Student: The target is a tetratricopeptide repeat protein from Flavobacteriia: MYKILFFFFPIVILSQNNFEKGQILFNQKKYSEANTYFENHLKTNPEDYKAIEYLGDIAGYYKKWDEAIEKYKLLKEKFSTNANYHYKYGGAMGMKAKESSKFKALGMIDEIEESFKTAAKLDPKHTDTRWALLILYLELPGILGGSEKKSQKYADELMTISTIDGIMAKGHIEEYFKRYTTAEKFYIKGVNLTHSKTAYQRLINLYQKMKLPQKVKATQLESEKYNK

The starting design is an 80-residue minibinder: MTLVEAIKEFLHGVVETDSDASDEELFDMLLDALREWREENDPDLTDDDLIEIIESIPDYDGLLDNLARVVGYSDDDDFF

Computed backbone of the complex, before any changes:
């Protein structure tokens, strides 16, 4: 037993140490160093798909969208029931679309939508994919598939998953359609529920659009009380 | 096939071929595709009508910026 463990022990230990070092460095946001350790790990463990996911995530942080897309495409095809791989694929495609010309970005929208919808079907509690779909249906023109009704559907789903996400989503839809008084009511509810910097910033942005500088100042001061 | 389906079919082809064409070149190519579509589907549409339709398609920079915030690739802390 000891001789068998010792024969394989250095390789297994080195590979496991590479993966664990990669994770530690990744969590420290030292992505270049983490990438090297994950690549070395894959030399001896070529089917460690968790390491492949880390490489995709690192590629995204360096804005290497084609590399991130390649990794997430492999993962979503290999593990077609994993919601988060479909979500990450849609996200990386969205970032590539952002760097693309207008017509190329438009041509990518259907696949981005389908990726987020697949993630939502696979995980009834996937908050971020529902936010992504809400934004997509809200901001697309009607001729290209935009729909306030579909956006409200995802806001309602967010409400069942996370009260704060649902409240902020409904405020966002109202603000988009310039129903500012109704948006204000939702954002005030969100601020009172959480006192979060993010909720305050949404309310501040709304008051700036409404050209209410006294409310902007009052809201900024209130935010500083809770978020210093 | 509807007008929207024709536009989408063209745009999917642009992505599938990984075209290096400029937006100006793609505009002209899309216009040519819609001229062909018009002959069998809506021959009363003028070239000016088709141009106006293509020009009415918005830029998606705001949409894509908001998506970037949701997926965590933005410099902002959190979208919500």
């Amino acid at each position: 037993m000891y001789k068998i463990l010792f024969f394989f022990f250095p390789i297994v230990i080195l590979s496991q140490n590479n993966f664990e070092k990669g994770q530690i460095l990744f969590n420290q946001k030292k992505y270049s160093e983490a990438n090297t350790y994950f690549e070395n790990h894959l030399k001896t463990n070529p089917e460690d798909y968790k390491a492949i996911e880390y490489l995709g995530d690192i590629a995204g942080y360096y804005k290497k969208w084609d590399e991130a897309i390649e990794k997430y495409k492999l993962l979503k095809e290999k593990f077609s029931t994993n919601a988060n791989y479909h979500y990450k694929y849609g996200g990386a495609m969205g970032m590539k679309a952002k760097e693309s010309s207008k017509f190329k970005a438009l041509g990518m929208i259907d696949e981005i939508e389908e990726s987020f919808k697949t993630a939502a079907k696979l995980d009834p509690k996937h908050t971020d994919t529902r936010w992504a779909l809400l934004i997509l249906y809200l901001e697309l023109p009607g001729i290209l598939g935009g729909s306030e009704k579909k956006s409200q559907k995802y806001a309602d789903e967010l409400m069942t998953i996370s009260t704060i996400d649902g409240i902020m989503a409904k405020g966002h839809i109202e603000e988009y359609f310039k129903r500012y008084t109704t948006a204000e009511k939702f954002y005030i509810k969100g601020v009172n529920l959480t006192h979060s910097k993010t909720a305050y910033q949404r309310l501040i942005n709304l008051y700036q659009k409404m050209k209410l500088p006294q409310k902007v100042k009052a809201t900024q001061l209130e935010s500083e009380k809770y978020n210093k | 096939m509807t007008l929207v389906e024709a536009i989408k079919e063209f745009l999917h082809g642009v992505v599938e071929t990984d075209s290096d064409a400029s937006d100006e070149e793609l505009f002209d190519m899309l216009l040519d595709a819609l001229r062909e579509w018009r002959e069998e589907n809506d021959p009363d549409l003028t070239d000016d009508d088709l141009i106006e339709i293509i020009e009415s398609i918005p830029d998606y920079d705001g949409l894509l910026d908001n998506l970037a915030r949701v997926v965590g690739y933005s410099d902002d802390d959190d979208f919500f």

What does the site look like?

Tutor: It is mostly helical. The binder's first three helices gather around target Phe103 and Leu106, while helix 4 lies against a largely nonpolar surface that includes target Met95, Ala97 and Ile135. Target Lys98, Lys104 and Asp110 form salt bridges with the binder. These structures are computed, so every effect on binding is a prediction rather than a measurement.

Student: Would ordering leucine 64 to phenylalanine give me a better binder than I have now?

Tutor: Yes, a better one is predicted. On binder helix 4, Leu64 touches target Ala97 and Lys98. The phenylalanine keeps both and also reaches Ala105 and Ile109, so the larger ring probably fills nonpolar space that leucine leaves open. This becomes the best design so far, and each step builds on whichever design holds that place.

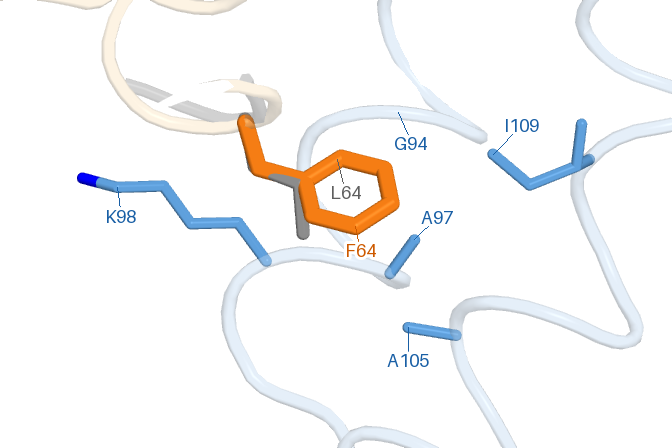
Leucine 64 to phenylalanine, with the old side chain gray, the new one orange, and target Gly94, Ala97, Lys98, Ala105 and Ile109 blue. Here and below, any dashes link polar atoms that lie close in one sampled model; the text follows the consensus of the predictions, so the two can differ.

Student: Should the combination of leucine 26 to alanine, leucine 63 to lysine and phenylalanine 79 to leucine be avoided?

Tutor: Yes, predicted binding drops sharply. Binder Ala26 still touches target Phe103. However, Leu63 rests against target Ile135, Leu136, Glu139 and Leu140, and lysine holds none of those contacts. In the binder's tail, Leu79 gives up target Ile135 and His172 and only grazes Arg202. Either loss of packing could explain the drop.

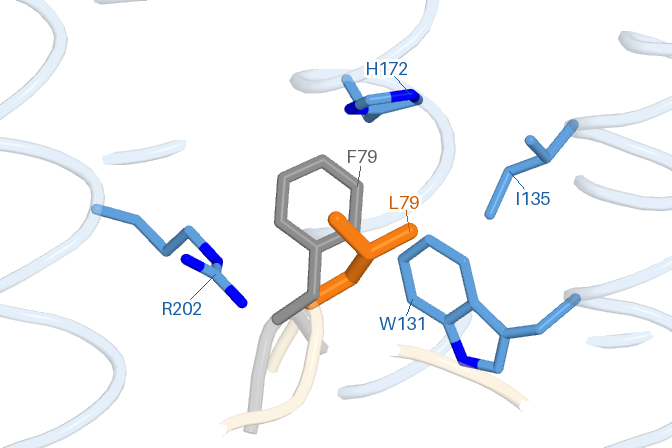
Phenylalanine 79 to leucine, beside target Trp131, Ile135, His172 and Arg202.

Student: Can you tell me whether leucine 26 to histidine damages the interface?

Tutor: Binding likely holds, according to the prediction. This helix 2 position lies against target Phe103 with either side chain, so the histidine ring seems an adequate substitute. With no gain, Leu26 stays.

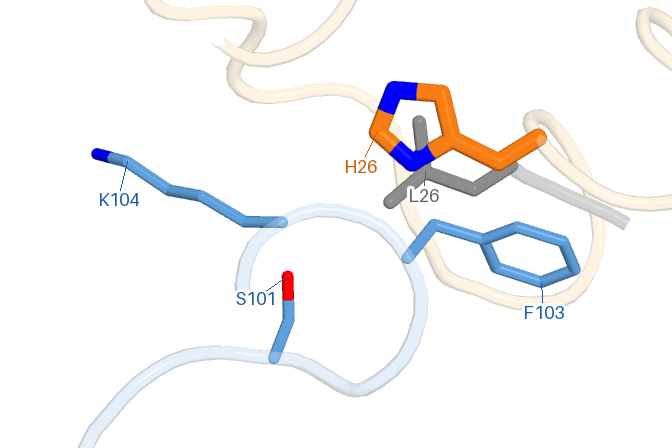
Leucine 26 to histidine, near target Ser101, Phe103 and Lys104.

Student: Would phenylalanine 80 to arginine give me a better binder?

Tutor: No, an equivalent one is expected. At the binder's C terminus, Phe80 touches target Trp131 and Ile135. Arginine keeps Trp131 and trades Ile135 for a salt bridge with target Asp128. The gain and loss may cancel, and the replacement is not kept.

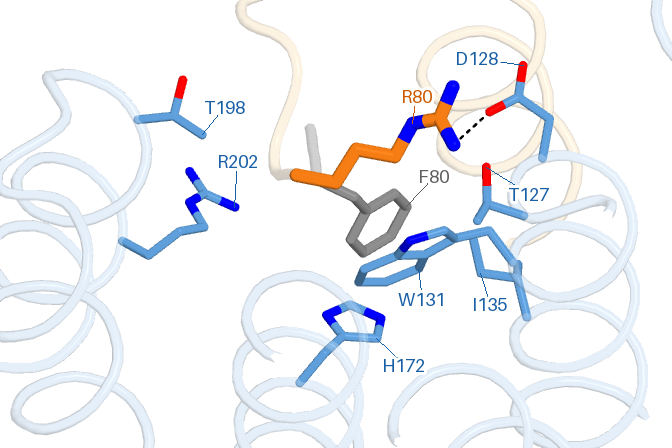
Phenylalanine 80 to arginine, with target Asp128, Trp131, Ile135 and His172.

Student: Should I avoid making valine 4 to alanine, phenylalanine 64 to lysine and leucine 67 to asparagine together?

Tutor: Yes, modelled binding drops, and the binder shifts on the target. Ala4 still touches target Ile143, but Lys64 replaces the ring's packing with just a backbone hydrogen bond to target Lys98. Binder position 67 moves from target Ala132 to Ile135, and Asp65 loses its salt bridge. Polar side chains probably suit this face of helix 4 poorly, though no single replacement can be blamed.

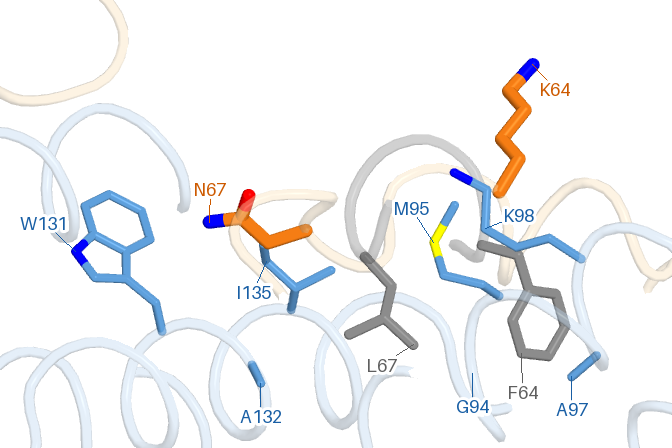
Phenylalanine 64 to lysine and leucine 67 to asparagine, among target Ala97, Lys98, Ala132 and Ile135.

Student: Does isoleucine 57 to methionine damage the interface?

Tutor: No, it is predicted to benefit binding. In the best design so far, Ile57 on helix 3 touches only target Leu144. Methionine keeps that contact and adds target Phe103 and Leu106, presumably because its longer, unbranched chain can reach across this hydrophobic patch. Met57 is carried forward alongside Phe64.

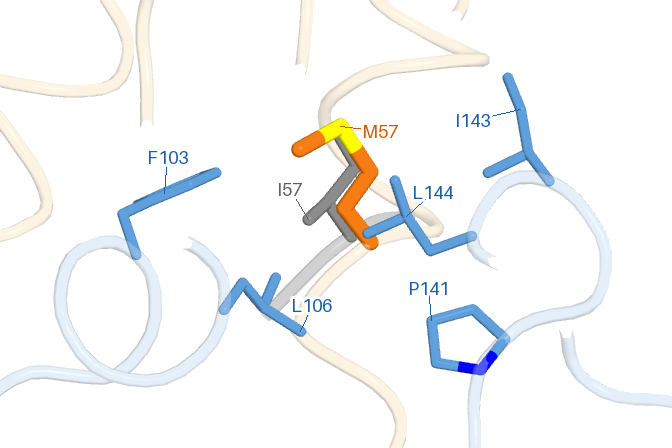
Isoleucine 57 to methionine, with target Phe103, Leu106 and Leu144.

Student: Would ordering valine 14 to aspartate, aspartate 23 to phenylalanine and methionine 57 to threonine improve on that?

Tutor: No, the predicted binder is far worse. It cannot be placed reliably on the target, so only the old contacts offer clues. Binder Val14 touches target Lys104, Asp23 hydrogen bonds to target Ser101 and the backbone of Lys102 and Phe103, and Met57 covers the hydrophobic patch. All three replacements could disturb the grip on this one stretch of the target.

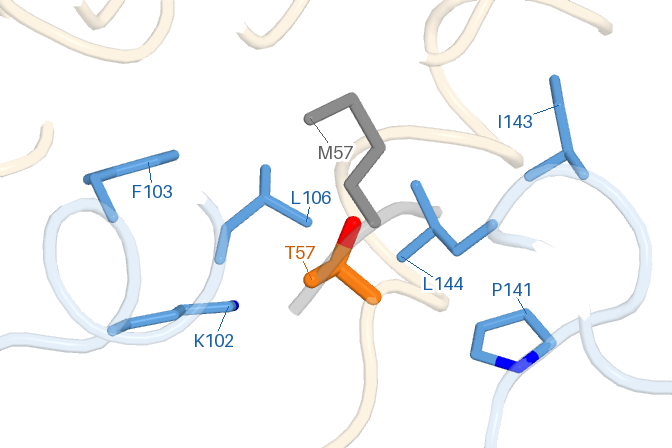
Methionine 57 to threonine, with target Lys102, Phe103, Leu106 and Leu144.

Student: Should methionine 57 to serine, on its own, be avoided?

Tutor: Yes, computed binding falls steeply. Serine loses target Phe103, Leu106 and Leu144 and merely brushes Pro141. Neighboring binder Pro58 also comes away from target Lys102 and Phe103. As a lone replacement, this is good evidence that position 57 needs nonpolar reach.

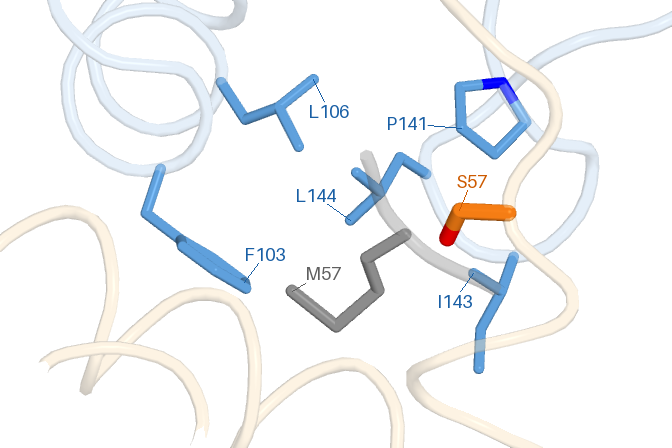
Methionine 57 to serine, with target Phe103, Leu106, Pro141 and Leu144.

Student: Could you tell me whether leucine 3 to phenylalanine, lysine 8 to aspartate and asparagine 66 to leucine harm the interface?

Tutor: Yes, binding is expected to suffer badly. Binder position 3 has little contact to lose. On helix 1, however, Lys8 forms a salt bridge with target Asp110, and aspartate puts two negative charges close together instead. On helix 4, Leu66 touches target Ile135 and Glu139 but cannot make asparagine's hydrogen bond to Glu139. Both polar losses may contribute.

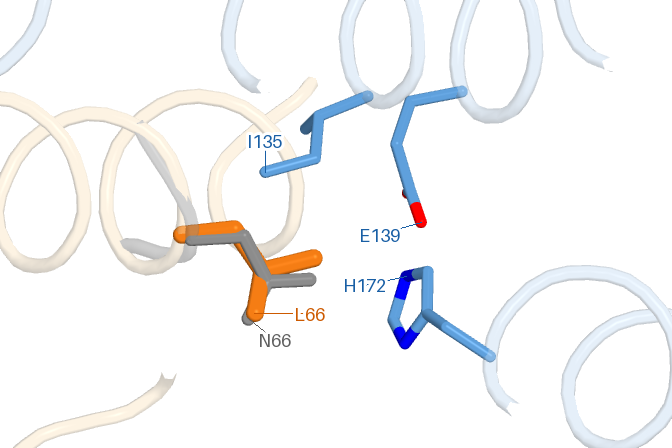
Asparagine 66 to leucine, near target Ile135, Glu139 and His172.

Student: Would I get a better binder from lysine 8 to histidine, aspartate 61 to threonine and asparagine 66 to tryptophan?

Tutor: No, a much worse one is predicted. Binder His8 hydrogen bonds to target Asp110, but the salt bridge is gone. Loop position 61 loses a faint contact with target Lys102. Trp66 reaches target His172 and Arg202 while giving up the hydrogen bond to Glu139. The same two polar interactions disappear as in the previous step, which suggests that at least one matters.

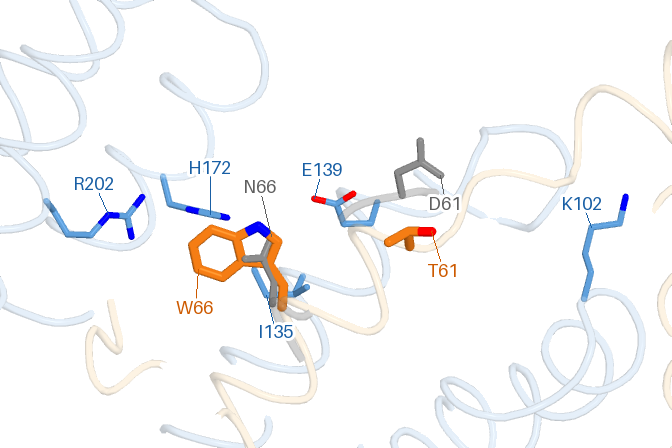
Asparagine 66 to tryptophan and aspartate 61 to threonine, with target Lys102, Ile135, Glu139, His172 and Arg202.

Student: Should I steer clear of proline 58 to leucine, tyrosine 60 to phenylalanine and phenylalanine 79 to tyrosine?

Tutor: No, together they boost predicted binding. Leu58 on helix 3 keeps proline's contacts with target Lys102 and Phe103 and adds a backbone hydrogen bond to Lys102. In the following loop, Phe60 still touches target Lys102 and Leu106 but loses tyrosine's hydrogen bond. Tyr79 gives up target Ile135 and His172 and gains a backbone hydrogen bond to Arg202. Binder Phe10 and Leu30 also close in on target Phe103. Fuller burial of that ring may help, but the credit belongs to the set, and all three are carried forward.

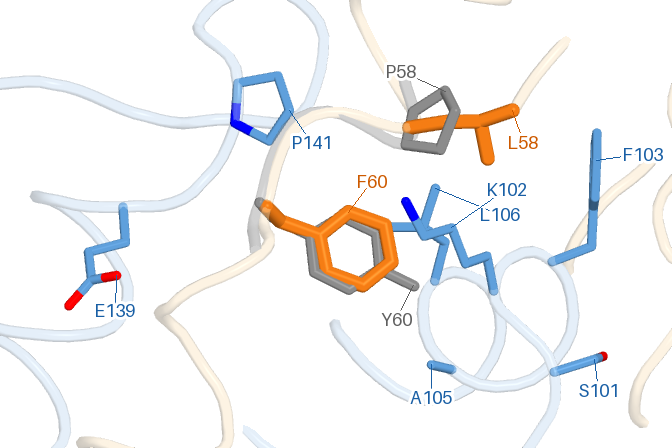
Tyrosine 60 to phenylalanine and proline 58 to leucine, around target Lys102, Phe103 and Leu106.

Student: Is the interface damaged by leucine 26 to histidine, aspartate 77 to glutamate and phenylalanine 80 to arginine?

Tutor: No, binding is expected to hold. Binder His26 stays against target Phe103, and Glu77 picks up a contact with target Gln201. Arg80 exchanges target Ile135 and His172 for a salt bridge to Asp128 and a backbone hydrogen bond to Thr198. The new contacts bring no net advantage, so the best design so far is unchanged.

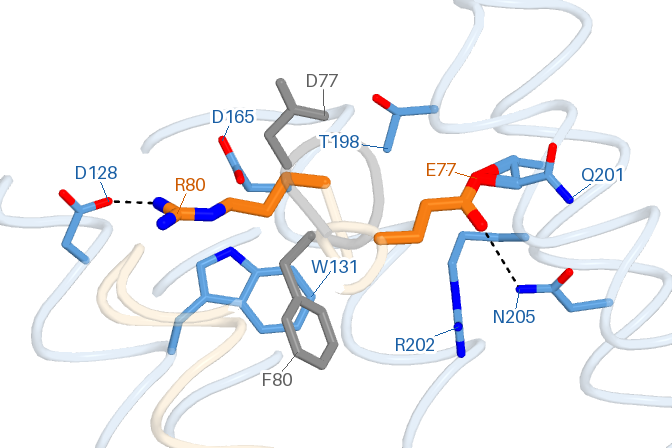
Phenylalanine 80 to arginine and aspartate 77 to glutamate, with target Asp128, Trp131, Thr198 and Gln201.

Student: Would ordering aspartate 77 to glutamate alone give me a better binder?

Tutor: No, it is modelled as equivalent. Neither side chain at this binder loop position makes lasting contact with the target here, and the charge is the same. Asp77 stays.

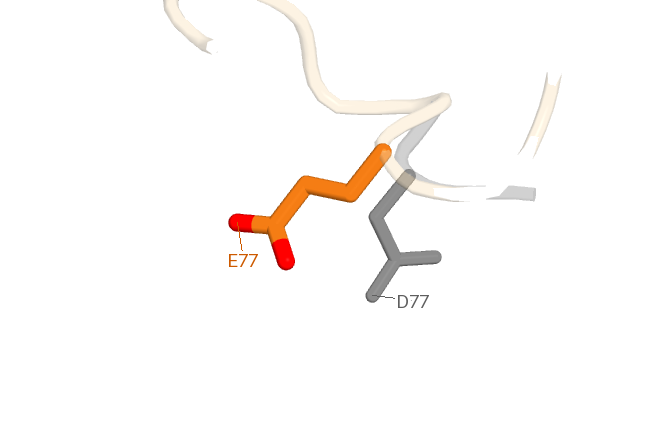
Aspartate 77 to glutamate, with no target residue close enough to be drawn.

Student: Should asparagine 66 to aspartate be avoided?

Tutor: Not necessarily; it is predicted to be neutral, though it is not adopted. Binder Asp66 keeps target Ile135, but loses the hydrogen bond to Glu139 and puts a like charge beside it. The contacts don't explain why this is tolerated. It does suggest that losing this hydrogen bond is not enough to account for the drops in the steps with Leu66 and Trp66.

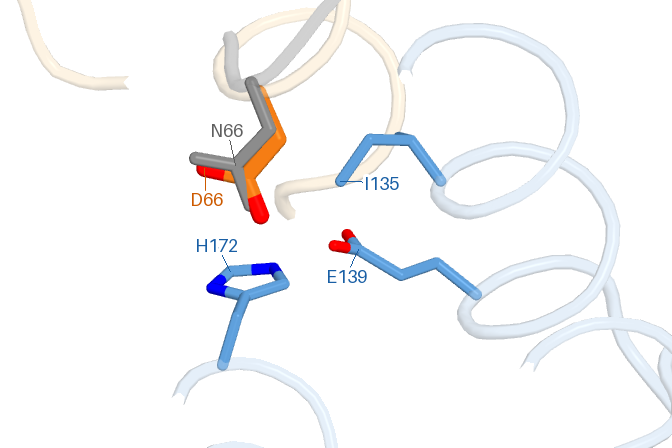
Asparagine 66 to aspartate, near target Ile135, Glu139 and His172.

Student: Does leucine 26 to histidine hurt the interface of the best design so far?

Tutor: No, computed binding again holds. Histidine keeps leucine's contact with target Phe103. Binder Asp23 loses its hydrogen bond to target Ser101, while binder Val14 gains a contact with Phe103. Leu26 is retained.

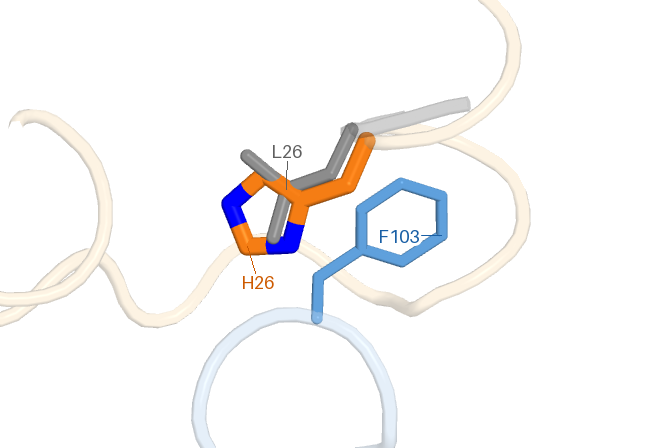
Leucine 26 to histidine, beside target Phe103.

Student: Would leucine 26 to histidine, valine 71 to phenylalanine and tyrosine 79 to leucine make a better binder?

Tutor: No, the prediction is an equivalent one. His26 still meets target Phe103. On helix 4, Phe71 keeps valine's contacts with target Tyr87, Gly91 and Met95 and adds Lys88. Leu79 loses the backbone hydrogen bond and only skims target Thr198 and Arg202. These effects may offset each other or may each be small. None of the replacements is kept.

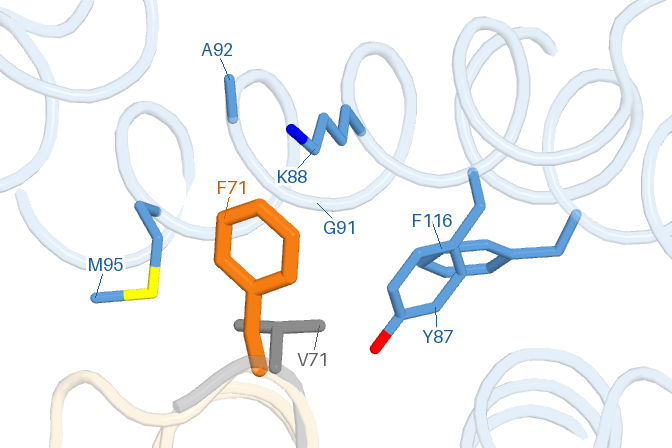
Valine 71 to phenylalanine, with target Tyr87, Lys88, Gly91 and Met95.

Student: Which design is best overall?

Tutor: The one carrying Met57, Leu58, Phe60, Phe64 and Tyr79. It is predicted to bind far better than the starting design, with a confidently modelled interface. Its sequence is: MTLVEAIKEFLHGVVETDSDASDEELFDMLLDALREWREENDPDLTDDDLIEIIESMLDFDGLFDNLARVVGYSDDDDYF

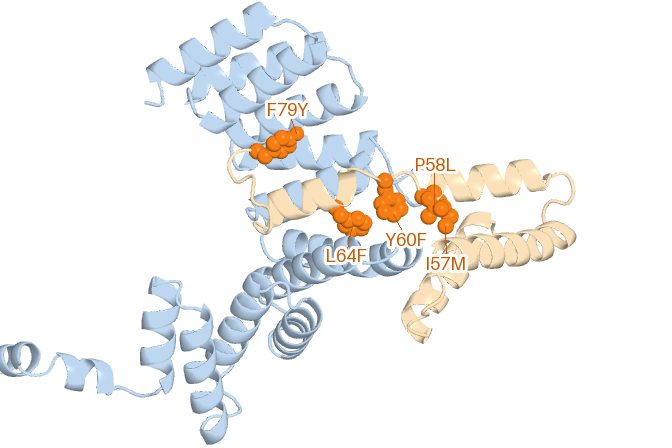
The whole final complex, with the target pale blue, the binder pale orange, and side chains that differ from the start as orange spheres.

Student: So what does this target want from a binder?

Tutor: The predictions favor nonpolar side chains that reach its hydrophobic patches. The clearest cases are methionine at binder position 57, against target Phe103, Leu106 and Leu144, and phenylalanine at 64, against target Ala97, Ala105 and Ile109. Binder Leu58, Phe60 and Tyr79 are favored as a group.

They also favor keeping the binder's nonpolar Val14, Leu63 and Leu67, its hydrogen-bonding Asp23, and the positive Lys8 opposite target Asp110, although that evidence comes only from combined replacements. There is room for histidine at binder position 26, aspartate at 66, glutamate at 77 and arginine at 80, with no predicted gain.

Above all, the predictions argue against a small polar residue at 57. Less directly, they discourage charged or polar residues at 63, 64 and 67, and losing the charge at 8 while putting a bulky hydrophobic residue at 66.